# Designing a minibinder for an Mov34/MPN/PAD-1 family protein

## The surface being covered

The target is an Mov34/MPN/PAD-1 family protein from Dysosmobacter welbionis; the sequence used may be only one domain of it.

Target sequence: MNIEKIETFKYYESFNGSYGVKLPDQELEYIHSLCMNSYPYETGGILIGRYSDDLKWAEITTITGAPAESKQTLCSFVRSTRGIITKLKRAWQKQQYYLGEWHYHPNASPKPSALDLKTMVNLSKDEDLGCPEPILLVIGGSSSNWLQYIGVYVKEQEIELYEINNN

The binder is a 79-residue minibinder with three helices and a long N-terminal loop.

Starting binder sequence: EASRLAARRRRPKSREERAEAARRELKQAGSGDQPYSTFLRIVFDFFENNGKDDEAAEEFFEEALEILEEFVEKNLESQ

Co-folded model of the target and the binder:
């Protein structure tokens, strides 16, 4: 039997089960590779996807990164950013939506900073954005030991999510 | 509950009002306190609000790149 192309997912839930995030393992692996390539510098991007039919799950389908070294030259930055925009246009054409953000704290705890919390609360209140429950995913540590935080922000409230076992 | 989808799709501001707000927000992000993801969020949100107006979305993107180029130049000069 050939099973070389099996899509697998991590599932995260709030303690009361009201909020869930579904993250493809391959996208998390991609995030880790972006963090590794950016080390020892911070990096990040946005989370794109859709909601499940029952509206419980924010289903991440695509993530974007940022060019780690592009802050050093304008030409490199512009070229890399144009490539990322093409990816965004493709996601938009597939009717997928902004779900939140991710970033990397090199060699540090993934705990959100006070500024991170303020930013996410402001995003949750932004009626023009139309994402009332934005996700924050923070990666900490390094390739030898990745650390992770994931939360959603609802009506100014931080709600941390925890990985669950789905049989 | 269907309200999550409905809230996600509601846009009270016009296209021009959103473009102006995006310009202001992007300049604030250029202060050096905001991650690159803020730029991407603004651009992607603009795409979503324009429906199928690819030309307007690309015009906004070029403007946002100019603002980011100024931001990067300032940070390089301050080193």

The patch it covers has a greasy middle, where target residues I46, I48, F77, I84, I85, L88 and W92 lie close together, with Y97 and Y98 alongside. Charged residues surround it: acidic E101, D128 and E133, and basic R82 and K89. In the starting model, binder helix 2 lies over the greasy middle, helix 3 runs along the side near L74, F77 and R82, and the N-terminal loop crosses Y51, L55 and E133.

Structures and outcomes alike are computed, not measured: each verdict on binding reflects how a structure prediction model scored the modelled interface. Whether any of these designs really binds is unknown.

Each design below is compared with the parent, meaning the best design so far. Try to answer each question before reading on.

## L40M, V43L and D45I

Is it fair to suspect that the design with L40M, V43L and D45I binds the target more poorly than the parent, here the starting design?

Result: Yes, the suspicion holds; binding is predicted to be weaker, and the parent stays. All three positions are on helix 2. In the parent, L40 sits against target I46, I84 and L88, V43 touches I85, and D45 rests on L129. The variant has no reliable model, so its new contacts are unknown. One plausible reason is that L40 already suits its greasy surroundings, leaving methionine little to add. The three effects cannot be separated.

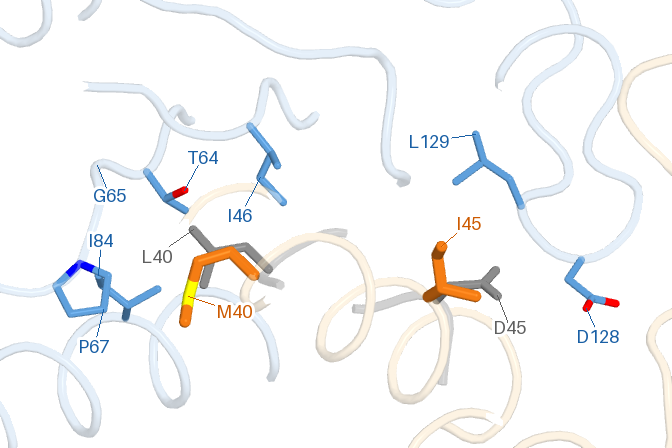
Close-up of L40M and D45I near target residues I46, T64, G65, P67, I84, D128 and L129, with the old side chains gray, the new ones orange and the target's residues blue. Dashes in these pictures mark polar contacts in a single prediction; only those that persist from model to model count as bonds in the text.

## R8Y and E62R

Do R8Y and E62R together strengthen or weaken the complex with the target?

Result: They are predicted to weaken it, and the parent is kept. R8, in the N-terminal loop, lies against target Y51, Y97 and G130. E62, on helix 3, forms a salt bridge with target R82. How the new side chains settle is not modelled with confidence. The likely trouble at position 62 is charge: arginine places a positive group where the target already has one. R8Y may contribute too.

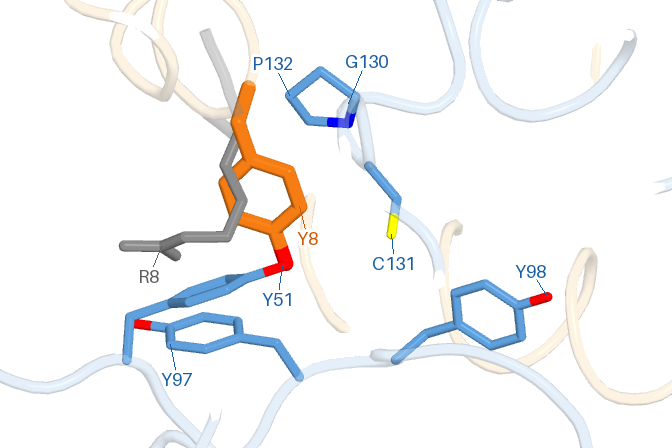
Close-up of R8Y near target residues Y51, Y97, Y98, G130, C131 and P132.

## T38Q and F44L

Compare the design carrying T38Q and F44L with the parent: which binds the target more tightly?

Result: The parent does, by prediction, so it carries on unchanged. Both residues are on helix 2, but T38 has no steady contact with the target, while F44 is buried among I48, L88, A91, W92, Q96, Y97 and Y98. No trustworthy model shows where L44 goes. Leucine is smaller than phenylalanine and has no aromatic ring, so it probably fills this pocket less well.

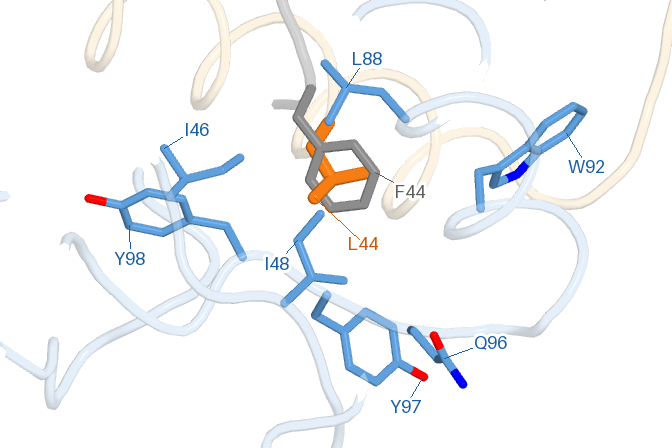
Close-up of F44L near target residues I46, I48, L88, W92, Q96, Y97 and Y98.

## Y36F and E62W

Set against the parent, does the design with Y36F and E62W show improved binding to the target?

Result: No, predicted binding declines, and the parent holds its place. Y36, on helix 2, nestles against target A66, P67, F77 and I84 and hydrogen-bonds to T81. E62, on helix 3, pairs with R82. The variant's own contacts are uncertain, but phenylalanine has no hydroxyl and tryptophan no charge, so both polar links are probably lost. Which loss matters more is not shown.

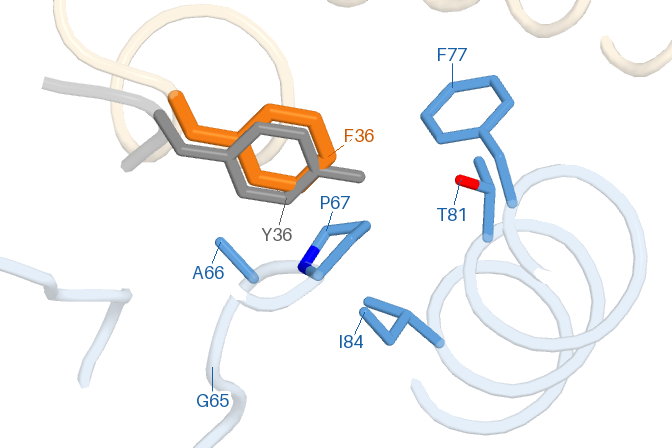
Close-up of Y36F near target residues G65, A66, P67, F77, T81 and I84.

## S37L, E48M and E62D

Would you agree with a colleague who expects S37L, E48M and E62D to make the binder bind more poorly than the parent?

Result: The colleague is right, according to the prediction, and the parent remains. On helix 2, S37 sits by target G45 and hydrogen-bonds to E101, while E48 lies on Y97. On helix 3, E62 holds its salt bridge with R82. The new arrangement is not confidently modelled. Leucine cannot hydrogen-bond to E101 through its side chain, which may be part of the cost. The shares of E48M and E62D remain open.

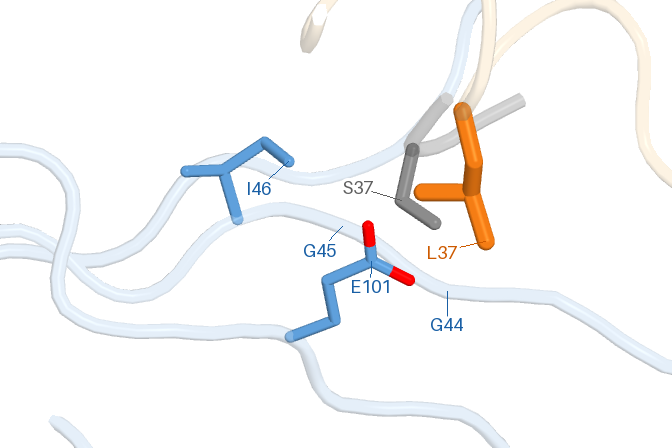
Close-up of S37L near target residues G44, G45, I46 and E101.

## A6G, A7F and F47L

Do A6G, A7F and F47L strengthen or weaken the complex?

Result: They strengthen it, by prediction, and this design becomes the new parent. Positions 6 and 7 are in the N-terminal loop, where A6 has no steady contact and A7 only grazes target G130 and P132. In the new model the binder shifts. F7 settles among Y19, Y51, K56, W57, A58, E133 and V152, with a backbone-to-backbone hydrogen bond to L55, and G6 makes a similar bond to S18. L47, on helix 2, keeps L88 and W92 but gives up K89. R4 loses its links to Y51, L55 and E133, while R8 gains a salt bridge with E133. The large aromatic side chain at position 7 probably helps by covering more of the target, though the three substitutions arrive together.

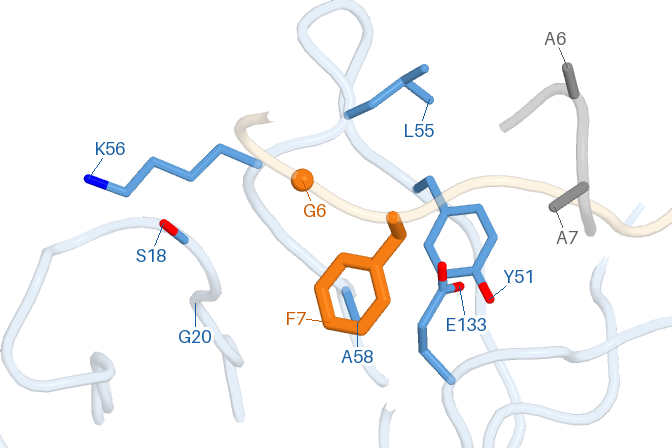
Close-up of A7F and A6G, with the old binder laid onto the new pose, near target residues S18, G20, Y51, L55, K56, A58 and E133.

## F7V, R10G and R41L

Which binds the target more tightly, the design with F7V, R10G and R41L or the parent?

Result: The parent, and by a large predicted margin, so none of the three is adopted. F7 is the loop residue in the pocket around Y51 and W57. R10, also in the loop, rests on target G130. R41, on helix 2, touches Y98, L123 and L129 and forms a salt bridge with E101. The variant's contacts cannot be read reliably. Each replacement removes bulk, charge or both, which plausibly leaves the interface thinner. The damage cannot be divided among them.

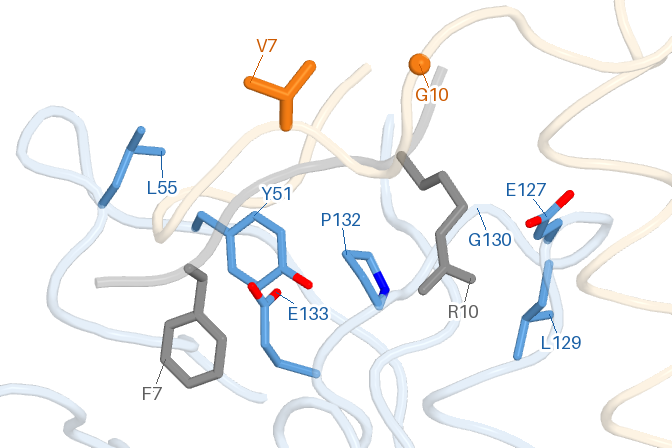
Close-up of F7V and R10G, with the variant laid onto the earlier design's pose, near target residues Y51, L55, E127, L129, G130, P132 and E133.

## F7E and F44N

Could F7E and F44N give improved binding over the parent?

Result: No, binding is predicted to fall sharply, and the parent continues. F7 occupies the loop pocket lined by target Y19, Y51, W57 and V152, with E133 also close. F44 fills the helix 2 pocket by L88, W92, Y97 and Y98. No dependable model of the replacements exists. Both put a polar side chain where an aromatic one sits in largely nonpolar company, a likely reason for the loss.

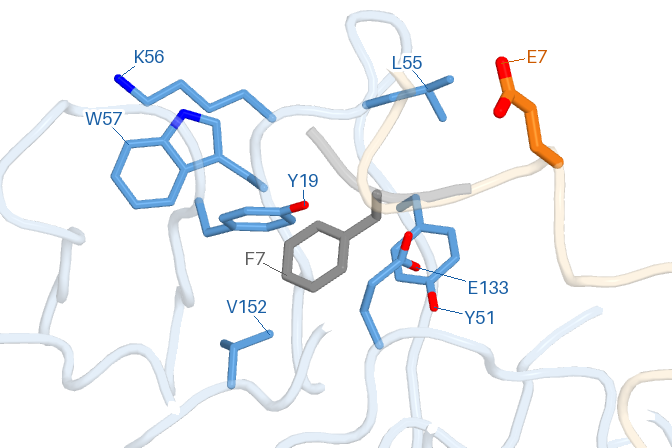
Close-up of F7E, with the variant laid onto the earlier design's pose, near target residues Y19, Y51, L55, K56, W57, E133 and V152.

## R10G and Y36A

Is the design with R10G and Y36A a poorer binder than the parent, as one might suspect?

Result: Yes, much poorer by prediction, and the parent is retained. R10 is the loop residue lying on target G130. Y36, on helix 2, covers A66, P67, F77, T81 and I84 and hydrogen-bonds to T81. The variant's pose is too uncertain to describe. Alanine has neither the ring nor the hydroxyl of tyrosine, so both kinds of contact probably suffer. R10G could add to the loss.

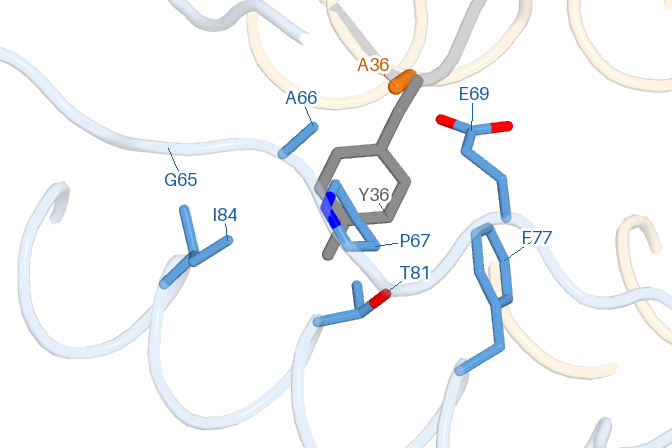
Close-up of Y36A near target residues G65, A66, P67, E69, F77, T81 and I84.

## E25K and F71A

Do E25K and F71A strengthen or weaken the complex with the target?

Result: They strengthen it by a large predicted margin, and both are carried forward. E25, on helix 1, sits near target D126, negative beside negative. K25 instead forms a salt bridge with D126, and this swap from repulsion to attraction is the clearest likely reason. Position 71, on helix 3, has no steady target contact before or after, so its contribution is unclear. Elsewhere, K52 now touches W92 and L68 touches F77, while L65 leaves I85.

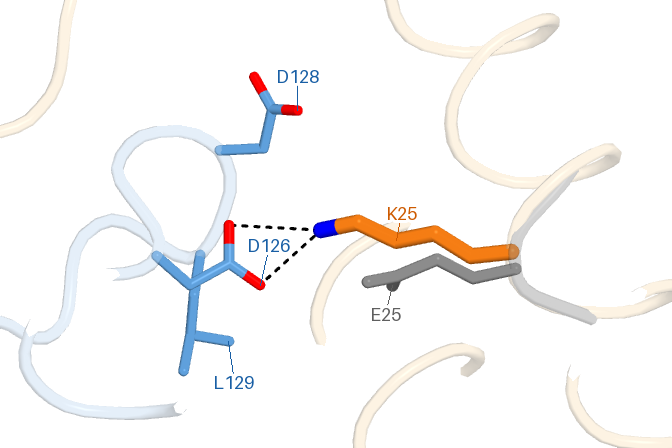
Close-up of E25K near target residues D126, D128 and L129.

## S37I, L40F and F61I

Compare the design carrying S37I, L40F and F61I with the parent: which is the tighter binder?

Result: The parent, with the variant predicted to be far weaker, so nothing changes. I37, on helix 2, still touches target G45 and E101 and adds G44, but the serine's hydrogen bond to E101 is gone. F40 keeps I46 and I84 and gains P67, T81 and L88. I61, on helix 3, keeps I85 and adds K89. Meanwhile Y36 loses its contacts with F77 and I84 and its hydrogen bond to T81. The larger F40 may crowd this area, costing more than its extra contacts return.

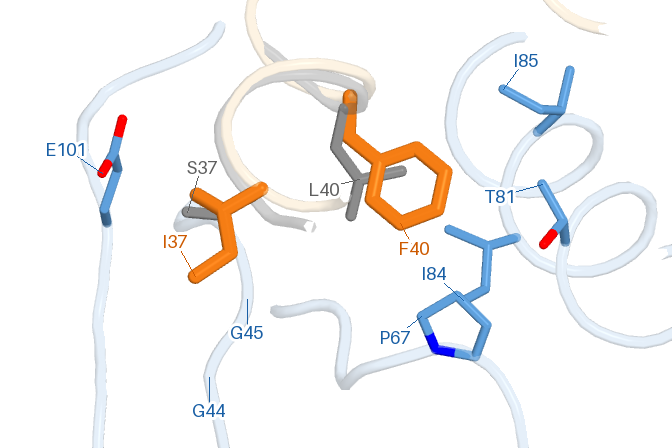
Close-up of L40F and S37I near target residues G44, G45, P67, T81, I84, I85 and E101.

## F44N and E48Q

When F44N and E48Q go into the parent, does binding to the target improve?

Result: No, it is predicted to drop steeply, and the parent is unchanged. F44 fills its helix 2 pocket among target I46, I48, L88, A91, W92, Q96, Y97 and Y98. One turn along, E48 lies on Y97, and its side chain hydrogen-bonds to the backbone of Y98. The replacements have no reliable pose. Asparagine is small and polar, a poor match for such a greasy, aromatic pocket. The part played by E48Q is not isolated.

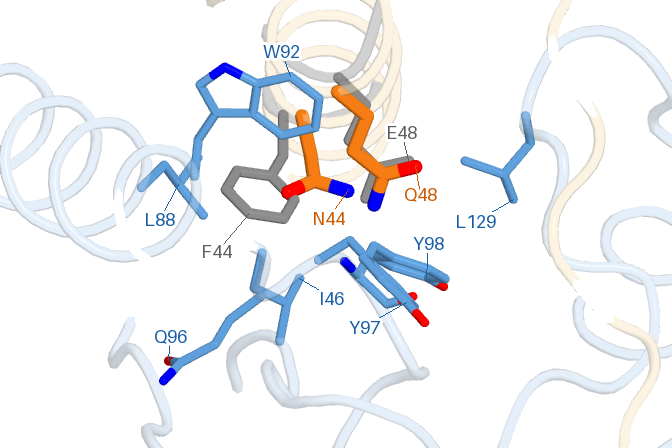
Close-up of F44N and E48Q near target residues I46, L88, W92, Q96, Y97, Y98 and L129.

## L5R and K52E

Is it true that the design with L5R and K52E binds the target more poorly than the parent?

Result: No, it is predicted to bind more strongly, and it becomes the new parent. The substituted positions explain little. In the N-terminal loop, L5 only brushes target S18, and R5 does hardly more, grazing S18 and Y19. In the loop before helix 3, residue 52 touches W92 as lysine and as glutamate. The clearer change is at R10, whose side chain now hydrogen-bonds to the backbone of S124 and D126 and lies against E127. F7 loses its packing against L55. Why these substitutions would bring this about is not evident from the contacts.

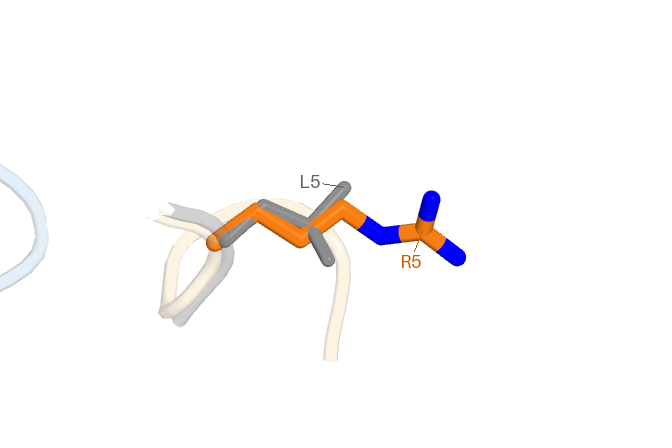
Close-up of L5R, where no target residue is close enough to be drawn.

## G32P and L40F

Do G32P and L40F strengthen or weaken the complex?

Result: They weaken it greatly, by prediction, and the parent stands. Position 32, in the loop before helix 2, has no steady target contact with either residue. F40 gives up target I46, keeps I84, and reaches P67, T81, I85 and L88. R10 trades its bonds to S124 and D126 for others to the backbone of Y98 and G130. The ring may simply be too large for the space leucine fills, though G32P is not ruled out as a cause.

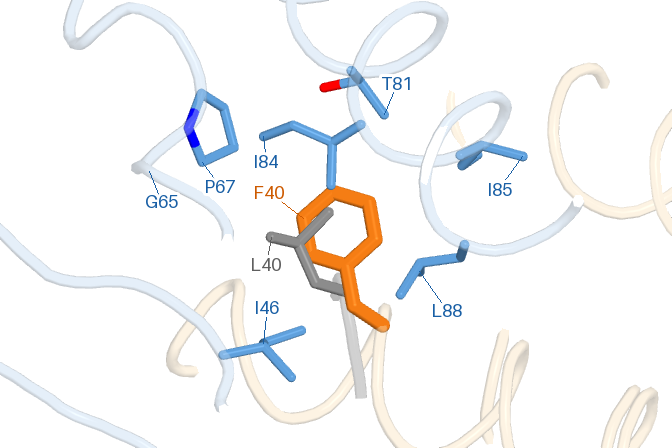
Close-up of L40F near target residues I46, G65, P67, T81, I84, I85 and L88.

## A21I and Y36A

Which binds more tightly, the design with A21I and Y36A or the parent?

Result: The parent, again by a large predicted margin, so it is kept. On helix 1, residue 21 touches target D128 before and after. On helix 2, the change is stark: Y36 covers A66, P67, F77, T81 and I84 and hydrogen-bonds to T81, whereas A36 touches only P67. Losing that much side chain is the likeliest reason. R10 also lets go of S124, D126 and E127.

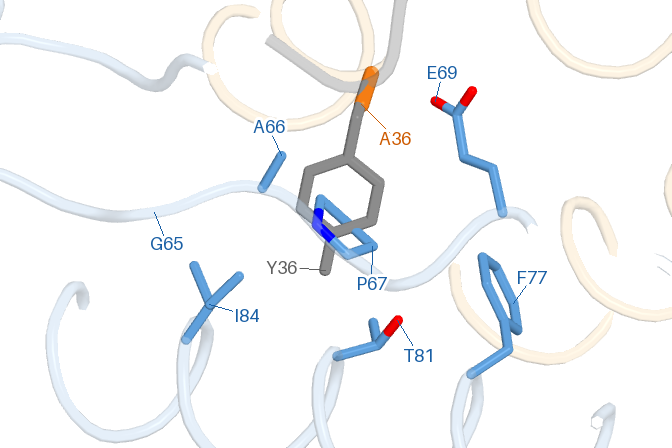
Close-up of Y36A near target residues G65, A66, P67, E69, F77, T81 and I84.

## R8H, R18P and F44Y

Does the design with R8H, R18P and F44Y improve on the parent's binding?

Result: No, binding is predicted to be much weaker, and the parent stays. The contacts do not readily show why. H8, in the loop, keeps its backbone hydrogen bond to target E133 and adds a side-chain one. Y44, on helix 2, keeps every neighbor of F44, adds I46, and hydrogen-bonds to the backbone of W92 and Q96. P18, on helix 1, loses only faint touches on D128 and G130. R10 again loses S124, D126 and E127, which may be part of the answer.

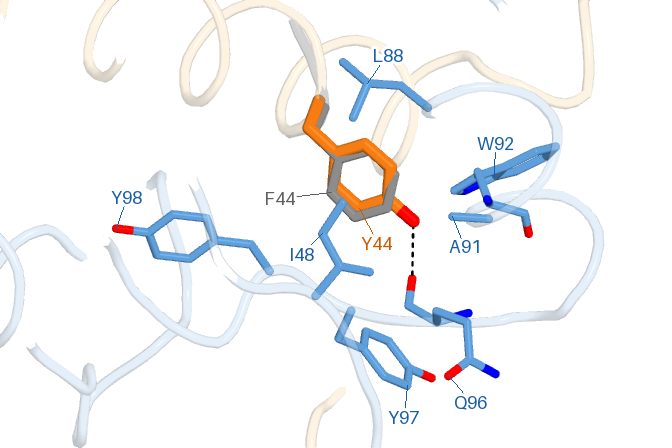
Close-up of F44Y near target residues I48, L88, A91, W92, Q96, Y97 and Y98.

## A22L and N75F

Would you share the view that A22L and N75F leave the binder binding more poorly than the parent?

Result: Yes, that view matches the prediction, and the drop is large; neither substitution is adopted. A22 is on helix 1 and N75 on helix 3, and neither has a steady contact with the target in the parent. The variant's pose is not reliable, so the contacts offer no explanation.

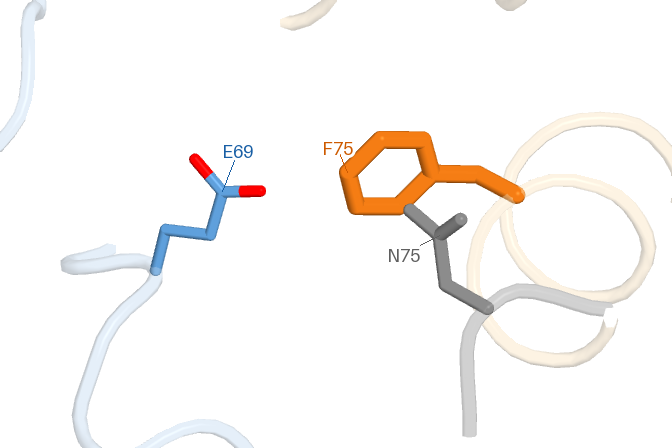
Close-up of N75F, with the variant laid onto the earlier design's pose, near target residue E69.

## The final design

The overall best is the design that introduces L5R and K52E on top of A6G, A7F, F47L, E25K and F71A. It is predicted to bind far better than the starting design, and its interface is modelled with confidence.

Final binder sequence: EASRRGFRRRRPKSREERAEAARRKLKQAGSGDQPYSTFLRIVFDFLENNGEDDEAAEEFFEEALEILEEAVEKNLESQ

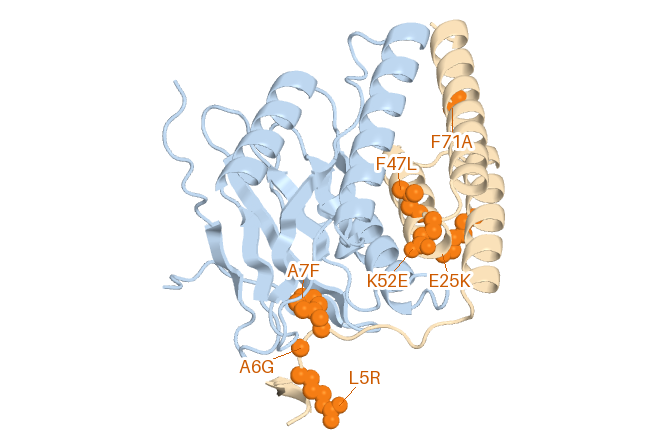
The whole final complex, with the target pale blue, the binder pale orange, and the side chains that differ from the start shown as orange spheres.

## What this target wants from a binder

The predictions favor large aromatic side chains at two binder positions. F7 fills the pocket around target Y51, W57 and V152, and both valine and glutamate there come with large losses. F44 fills the pocket around L88, W92, Y97 and Y98, where leucine, asparagine and even tyrosine appear only in weaker designs. Y36 is best left as tyrosine, since it combines packing near F77 and I84 with a hydrogen bond to T81; phenylalanine and alanine both accompany losses. L40 favors leucine over methionine or phenylalanine, so extra size in the greasy middle is no safe bet.

Around the rim, charge should oppose charge. Positive residues suit the acidic side: K25 by D126, R41 by E101, and R8 by E133. Negative E62 suits R82, and no replacement tried there appears in a better design. R10 seems valuable for its side-chain hydrogen bonds to the target's backbone, and S37 for its bond to E101.

The predictions advise against like charges face to face, polar groups in the aromatic pockets, and trimming of the large contact residues. Nearly all of this rests on substitutions made together, so each lesson about a single position is a strong hint at most. Contact counting has limits too: designs with F40 or Y44 gain contacts and still fare much worse.